User: What is the target, and where does the antibody sit on it?

Advisor: The target is 7,8-dihydroneopterin aldolase, an enzyme of folate biosynthesis. The site is a mostly helical surface with adjoining loops, mixing hydrophobic and charged side chains. All structures and outcomes here are computed rather than measured, so every statement about binding is a prediction.

User: The target sequence is: MPLISRHVFVEGLKVEAAIGVYDYEHGRTQPLIIDADIRIGLHLIKGLKDTLNYEMVGNLARDLIARGHIKLVETLAEDLAEAVLALPQAEEVRIRISKPEALADAERSGCTVVMRK

The starting antibody Fv is: VH: EVQLLESGGGLVQPGGSLRLSCAVSGITLSRNVMNWVRQAPGKGLEWIGIILPNRLAKYATWAKGRFTISRDNSKNTVYLQMNSLRAEDTAVYYCARLEIIDYGWTGLALWGQGTLVTVSS VL: DIQMTQSPSSVSASVGDRVTITCQSSPSSDYLSVSWYQQKPGKAPKLLIYEASTLYSGVPSRFSGSGSGTDFTLTISSLQPEDFATYYCGGFDTLKFTSTFGGGTKVEIK

Predicted complex (target, then binder):
């Protein structure tokens, strides 16, 4: 039976970021929740270098955050998606970044981007 | 034919700054992972840093804080900004493309010819 | 940062000789991609081998690479006049996106 698709994912990844457009968001960090679902190639996987290491999602996110204050969650989501798609195995990525503290009446709100090579 | 051409080298005094350019032709830069590498006269290769399509850059520990890599995709050009230059920064500076083949990294398969930077009083 | 310790620093050899060059990475990493480069005076380096053992397109089959873990080897099975050059190993950390070169090995005519 043929393999149709292969996905590597991370759900509920917690990071701290200096992000947001409002004055009270500057000079501090806030929690973000990152969900990533990455379609990878159907090539033969024999070892760790053939697959996409899902640790890369957090590593890339923290590297992007370290560049300084980010105005829009959409920008971080798009930048993270582009960074993941630079990895050899990645073909398509779905990134969702949530701000759990943004709305008092919601568990979270944020942005989802889907990007392909 | 894909080509990389470095420019902007020359003589600069210690403490000075210089911006190098790497002009890319034959491909669209925007999807490519680019590196800067230097080589002091008579010495080995020394990696400086890398820049991803989304402009995320990573650096050798010794280069952080003094060297900055950027890209302008509209000009198909990668830049190396060098600040607080010292005599030991005298070298030929290369740009190089990190390639992907068959879902794997192929190392630095494409190199420019290099541009010489001399840091001297 | 990963360190690549390359040896020997130089080799004096004759045409037809077998030449072996080694690199050792520290610390060990499952995410290290090892490449080998040839450089002639006044020229940019050329890629010979990537992923430790895969021959780059257009590179003569007398060049081969081997190794895993921390120990990597470039072999020239029968040295030719055009092979007198300096050789470098390169390590690319595919997890951190950082690179390092070995110190180089100058292959000289005896």
């Amino acid at each position: 039976m043929p393999l149709i698709s292969r996905h590597v994912f991370v759900e509920g990844l917690k990071v701290e970021a200096a992000i947001g457009v409002y004055d009270y968001e500057h000079g501090r960090t806030q929690p973000l929740i990152i969900d990533a679902d990455i379609r990878i190639g159907l090539h033969l996987i024999k070892g760790l270098k053939d697959t996409l290491n899902y640790e890369m999602v957090g590593n890339l996110a923290r590297d992007l955050i370290a560049r300084g204050h980010i105005k829009l969650v959409e920008t971080l989501a798009e930048d993270l998606a582009e960074a993941v798609l630079a990895l050899p195995q990645a073909e398509e990525v779905r990134i969702r970044i949530s701000k759990p503290e943004a709305l008092a009446d919601a568990e979270r709100s944020g942005c989802t981007v889907v990007m392909r090579k | 034919e894909v080509q990389l051409l470095e420019s902007g080298g020359g003589l600069v005094q210690p403490g000075g700054s210089l911006r190098l350019s790497c002009a890319v032709s034959g491909i669209t830069l925007s999807r490519n992972v680019m590196n800067w590498v230097r080589q002091a006269p008579g010495k080995g290769l020394e990696w400086i840093g890398i820049i991803l399509p989304n402009r995320l850059a990573k650096y050798a520990t010794w280069a952080k804080g003094r060297f900055t890599i950027s890209r302008d995709n509209s000009k198909n050009t990668v830049y190396l900004q060098m600040n607080s230059l010292r005599a030991e920064d005298t070298a030929v500076y290369y740009c190089a493309r990190l390639e992907i083949i068959d879902y794997g990294w192929t190392g630095l398969a494409l190199w420019g010819q290099g541009t010489l930077v001399t840091v001297s009083s | 940062d990963i360190q690549m310790t390359q040896s020997p620093s130089s080799v004096s050899a004759s045409v037809g000789d077998r030449v072996t060059i080694t690199c050792q990475s520290s610390p060990s990493s499952d995410y290290l991609s090892v490449s080998w480069y040839q450089q002639k005076p006044g020229k940019a380096p050329k890629l010979l081998i990537y992923e430790a053992s895969t021959l780059y397109s257009g590179v003569p089959s007398r060049f081969s690479g081997s190794g895993s873990g921390t120990d990597f080897t470039l072999t020239i099975s029968s040295l030719q006049p055009e092979d007198f050059a300096t050789y470098y190993c390169g390590g690319f950390d595919t997890l951190k996106f950082t690179s390092t070169f070995g110190g180089g090995t100058k292959v000289e005519i005896k």

HC and LC mark the binder's heavy and light chains, each numbered sequentially, and unmarked partner residues belong to the target. What does HC p.Trp105Tyr do?

Advisor: HC Trp105, in CDR-H3, rests against target Leu87 and Pro88. The substitution is predicted to diminish binding greatly. No reliable pose emerges, but this nonpolar patch may tolerate tyrosine's hydroxyl poorly.

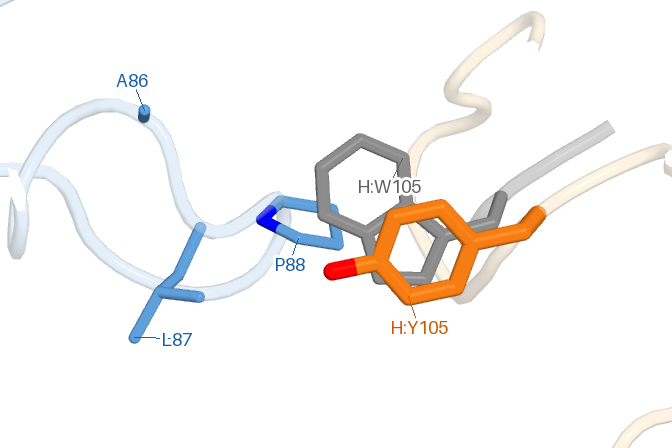
HC p.Trp105Tyr near target Ala86, Leu87 and Pro88, with the old side chain gray, the new one orange and target residues blue. In every panel, a dashed line is a polar contact in that particular model; the text counts only contacts that most of the models share.

User: What about HC p.Ser30Arg/LC p.Leu95Phe?

Advisor: HC Ser30, in CDR-H1, has no lasting contact, while LC Leu95, in CDR-L3, touches Met56. Predicted affinity rises, making this the baseline, the design that further substitutions build on. LC Phe95 spreads across Asn53, Glu55, Met56 and Asn59, and HC Arg30 finds no steady partner in this model. Elsewhere, the HC Arg55 backbone gains a hydrogen bond to Arg67, and LC Tyr31 leaves Leu48. The ring's wider coverage may help, though neither substitution is tested alone.

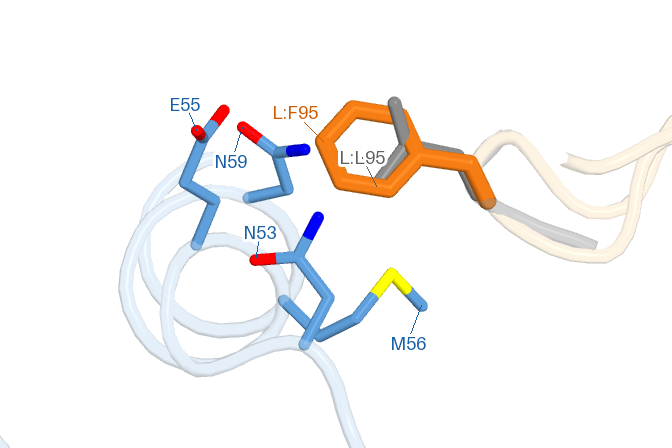
LC p.Leu95Phe near target Asn53, Glu55, Met56 and Asn59.

User: And LC p.Tyr31Pro/p.Phe97Trp?

Advisor: LC Tyr31, in CDR-L1, touches and hydrogen-bonds to Asn53, and LC Phe97 lies against Met56, Leu60 and Leu87. The pair is predicted to destabilize the complex severely, and no dependable pose is found. Proline cannot supply tyrosine's hydrogen bond and tryptophan may be too bulky, so either could be responsible.

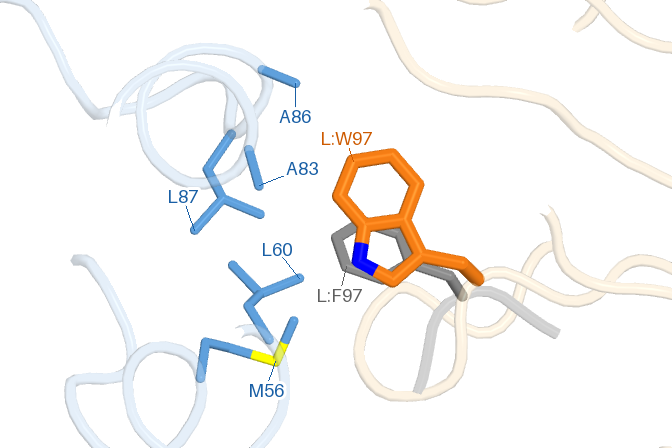
LC p.Phe97Trp near target Met56, Leu60 and Leu87.

User: How does HC p.Arg31Asn/LC p.Asp30Glu fare?

Advisor: HC Arg31 touches Lys117, and LC Asp30 touches Leu48. Predicted affinity is essentially unchanged, so the baseline stays. HC Asn31 has no steady partner, while LC Glu30 still meets Leu48. The lost contact, between two positively charged residues, probably contributes little.

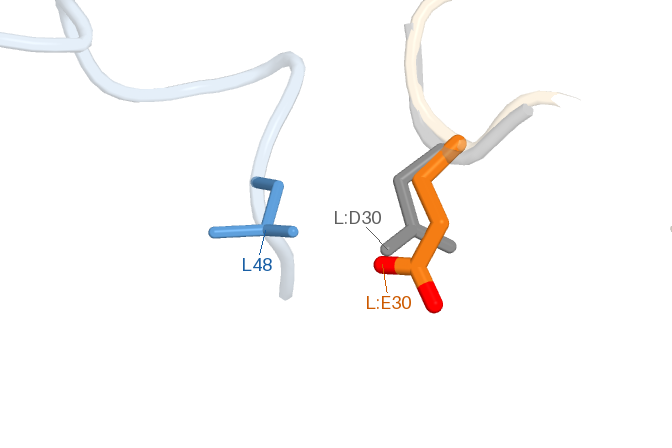
LC p.Asp30Glu near target Leu48.

User: What happens with HC p.Asn54Gly?

Advisor: HC Asn54, in CDR-H2, hydrogen-bonds to the Asp79 backbone and sits against Glu82 and Ala83. This candidate is predicted to boost binding and becomes the baseline. Glycine only grazes Glu82, but neighboring HC Arg55 gains a salt bridge to Asp79, despite also approaching positively charged Arg67. LC Tyr31 loses its packing against Asn53. Removing the side chain may let CDR-H2 settle more comfortably against the helices.

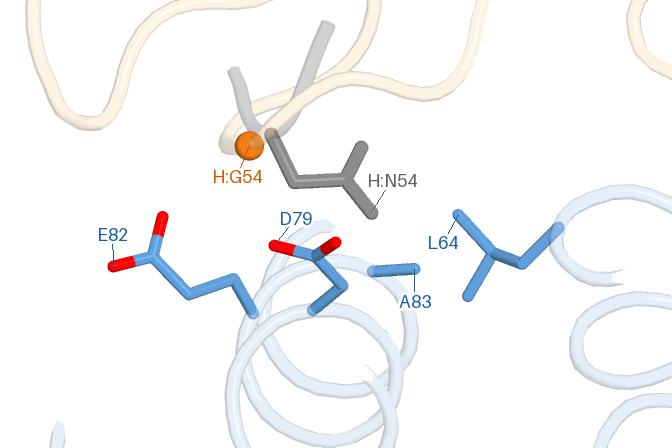
HC p.Asn54Gly near target Asp79, Glu82 and Ala83.

User: What of HC p.Trp105Leu/LC p.Leu32Asp?

Advisor: HC Trp105 covers Leu87 and Pro88, and the LC Leu32 backbone hydrogen-bonds to Lys49. Predicted affinity falls sharply, and the pair is dropped. HC Leu105 reaches only Pro88. LC Asp32 keeps the backbone bond, but a salt bridge between LC Glu51 and Lys49 disappears. Reduced hydrophobic coverage, disturbed charge pairing or both could explain the loss.

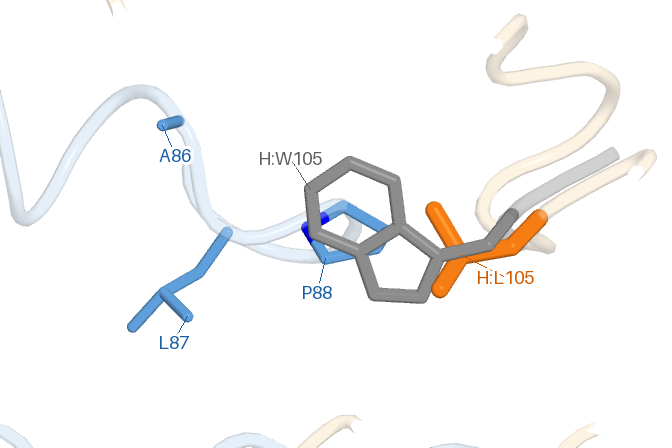
HC p.Trp105Leu near target Ala86, Leu87 and Pro88.

User: How about HC p.Arg55Tyr/p.Leu56Val?

Advisor: HC Arg55 pairs with Asp79 and bonds through its backbone to Arg67, whose like charge is close by. HC Leu56 touches Asp63 and Leu64. Together the substitutions are predicted to stabilize the complex, giving a new baseline. HC Tyr55 lies against Arg67 and Asp79, and HC Val56 adds Leu60 to leucine's contacts. Relief of repulsion and a snugger hydrophobic fit may outweigh the lost salt bridge.

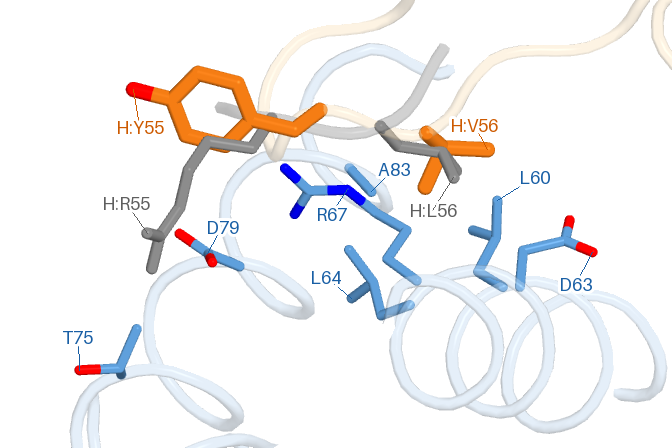
HC p.Arg55Tyr/p.Leu56Val near target Leu60, Asp63, Leu64, Arg67 and Asp79.

User: And HC p.Tyr55Gly/LC p.Phe97Leu?

Advisor: HC Tyr55 contacts Arg67 and Asp79, while LC Phe97 contacts Met56, Leu60 and Leu87. Predicted affinity rises, and both substitutions enter the baseline. HC Gly55 merely brushes Leu64 and Arg67, LC Leu97 retains only Met56, and HC Leu52 now meets Ala86. With both positions touching less, the contacts do not readily explain the gain, though smaller residues might ease crowding.

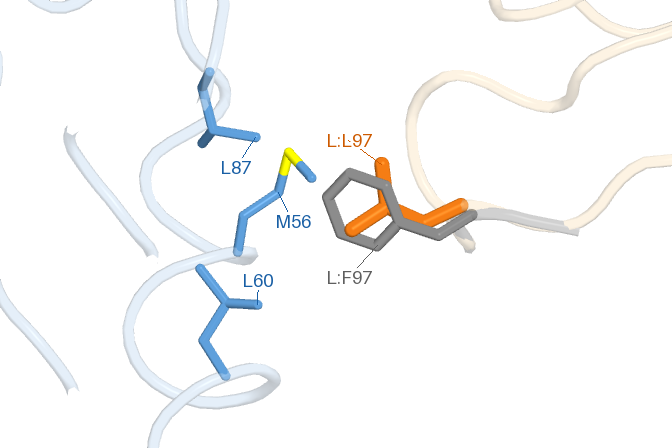
LC p.Phe97Leu near target Met56, Leu60 and Leu87.

User: What does HC p.Gly104Thr/LC p.Phe95Ser do?

Advisor: HC Gly104 skims Pro88, and LC Phe95 covers Asn53, Glu55 and Met56. Predicted binding holds about level, so the baseline stands. HC Thr104 also just skims Pro88, and LC Ser95 lightly touches Asn53, Met56 and Asn59. LC Tyr31 trades its hydrogen bond to Asn53 for packing. The ring at LC 95 thus seems dispensable here, unless threonine compensates.

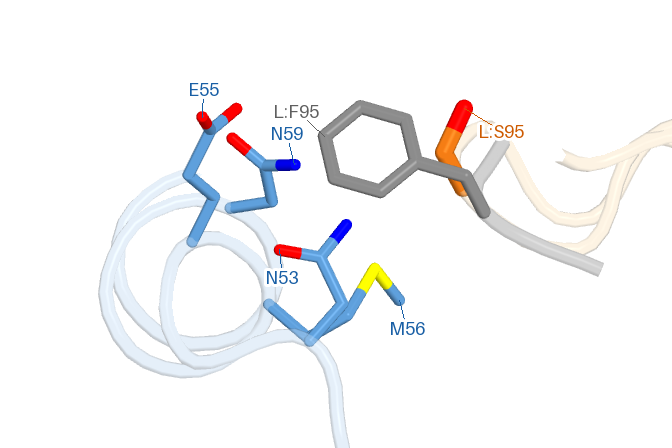
LC p.Phe95Ser near target Asn53, Glu55, Met56 and Asn59.

User: What about HC p.Gly104Ser/p.Trp105Phe?

Advisor: HC Gly104 hardly meets Pro88, whereas HC Trp105 rests on both Leu87 and Pro88. There is little change in predicted affinity, and the baseline is retained. Serine stays marginal and phenylalanine keeps both contacts, though HC Tyr103 loses its packing against Glu91. Alongside the tyrosine and leucine candidates, this suggests that HC 105 prefers a hydrophobic aromatic ring without a hydroxyl.

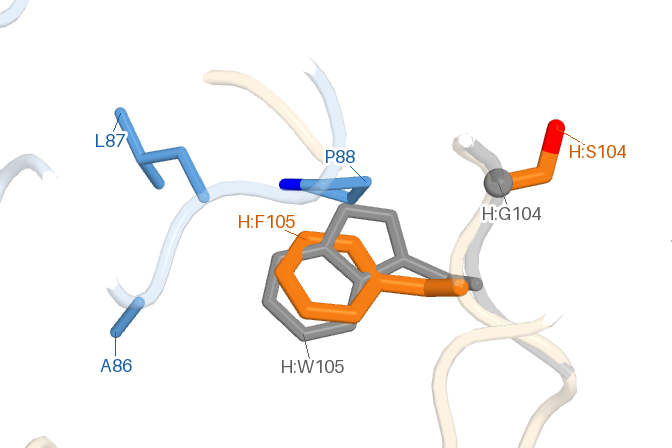
HC p.Gly104Ser/p.Trp105Phe near target Ala86, Leu87 and Pro88.

User: How does HC p.Lys58Glu fare?

Advisor: HC Lys58, in CDR-H2, forms a salt bridge with Asp63. Reversing its charge is predicted to diminish binding, so lysine stays. Glutamate puts a negative charge beside Asp63, probably turning attraction into repulsion.

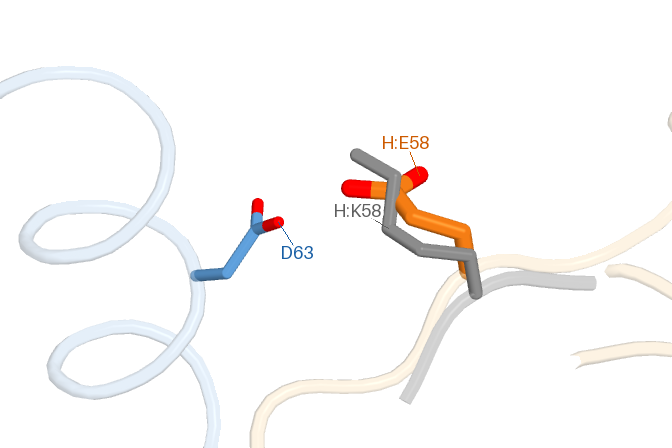
HC p.Lys58Glu near target Asp63.

User: And HC p.Gly54Phe?

Advisor: In the baseline, HC Gly54 lightly touches Leu64, Arg67, Asp79 and Glu82. Phenylalanine is predicted to destabilize the complex and is not kept. It lies against Asp79 and Glu82 and makes a backbone hydrogen bond to Arg67, but HC Pro53 loses Glu82 and HC Val56 loses Leu60. A bulky ring between acidic residues may displace the loop, consistent with glycine also outperforming asparagine.

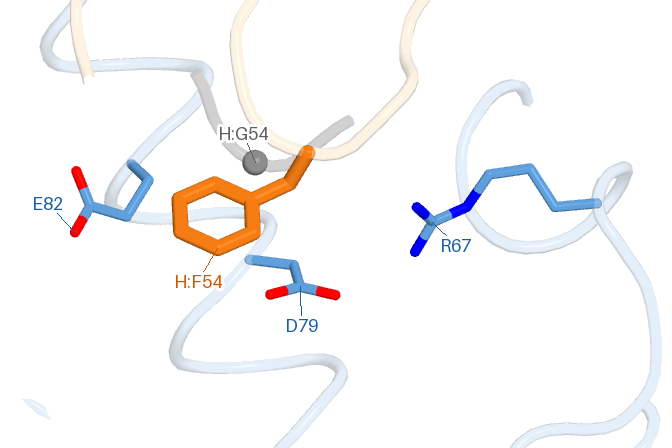
HC p.Gly54Phe near target Arg67, Asp79 and Glu82.

User: What happens with HC p.Ile100Leu/p.Tyr103Phe?

Advisor: Both sit in CDR-H3. HC Ile100 touches Pro88, while HC Tyr103 spans Gly41, His43, Pro88, Gln89 and Glu91, hydrogen-bonding to Glu91. Predicted affinity falls, leaving the baseline in place. HC Leu100 still meets Pro88, but HC Phe103 keeps only Gly41 and His43. The missing hydroxyl probably unanchors the ring, although leucine could also contribute.

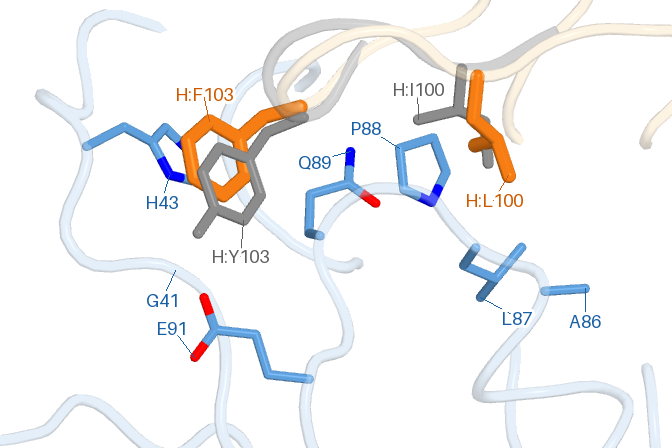
HC p.Ile100Leu/p.Tyr103Phe near target Gly41, His43, Pro88, Gln89 and Glu91.

User: What of HC p.Pro53Asn/LC p.Phe95Val?

Advisor: HC Pro53 rests against Glu82 and Ala86, and LC Phe95 against Asn53, Glu55 and Met56. This candidate is predicted to diminish binding substantially and is set aside. HC Asn53 hydrogen-bonds to Glu82 but loses Ala86, and LC Val95 touches only Met56. Since serine seems tolerated at LC 95, losing proline's rigidity and packing is a plausible cause, though valine's branched shape may matter too.

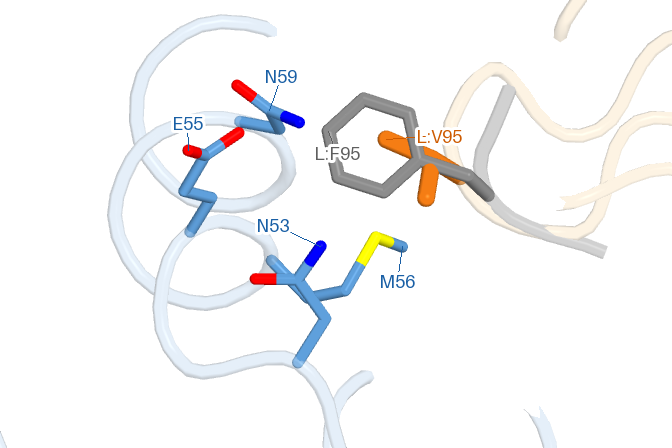
LC p.Phe95Val near target Asn53, Glu55, Met56 and Asn59.

User: Which design is best overall?

Advisor: It carries HC p.Ser30Arg/p.Asn54Gly/p.Arg55Gly/p.Leu56Val and LC p.Leu95Phe/p.Phe97Leu. Its predicted affinity is far above that of the starting antibody, and in its confidently modeled interface HC Arg30 forms a salt bridge with Glu82.

Its sequence is: VH: EVQLLESGGGLVQPGGSLRLSCAVSGITLRRNVMNWVRQAPGKGLEWIGIILPGGVAKYATWAKGRFTISRDNSKNTVYLQMNSLRAEDTAVYYCARLEIIDYGWTGLALWGQGTLVTVSS VL: DIQMTQSPSSVSASVGDRVTITCQSSPSSDYLSVSWYQQKPGKAPKLLIYEASTLYSGVPSRFSGSGSGTDFTLTISSLQPEDFATYYCGGFDTFKLTSTFGGGTKVEIK

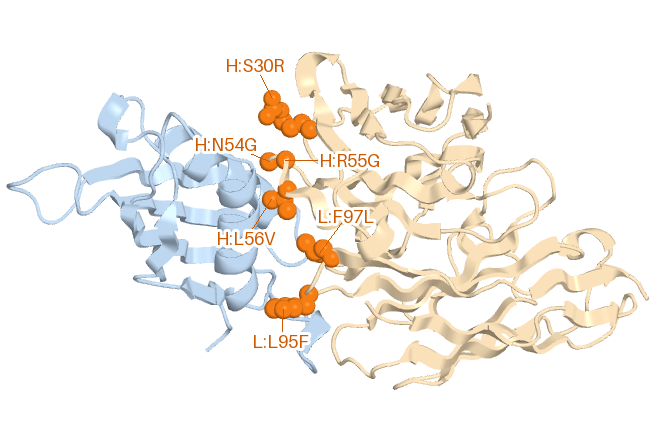
The whole final complex, with the target pale blue, the binder pale orange and side chains that differ from the start as orange spheres.

User: So what does this target want from a binder?

Advisor: The predictions favor tryptophan or phenylalanine at HC 105 over target Leu87 and Pro88, tyrosine at HC 103 to reach Glu91, and a positive charge at HC 58 facing Asp63. In CDR-H2 they favor a compact loop, with proline at 53, glycines at 54 and 55, and valine at 56 against Leu60 and Leu64. On the light chain, the best design has Tyr31 bonded to Asn53, Glu51 paired with Lys49, and Phe95 and Leu97 on Met56, though position 95 seems to allow some variety.

The predictions argue most directly against tyrosine at HC 105, a bulky ring at HC 54 and a negative charge at HC 58. Evidence from paired substitutions is less certain, but it also cautions against leucine at HC 105, phenylalanine at HC 103, asparagine at HC 53, and proline at LC 31, aspartate at LC 32 or tryptophan at LC 97.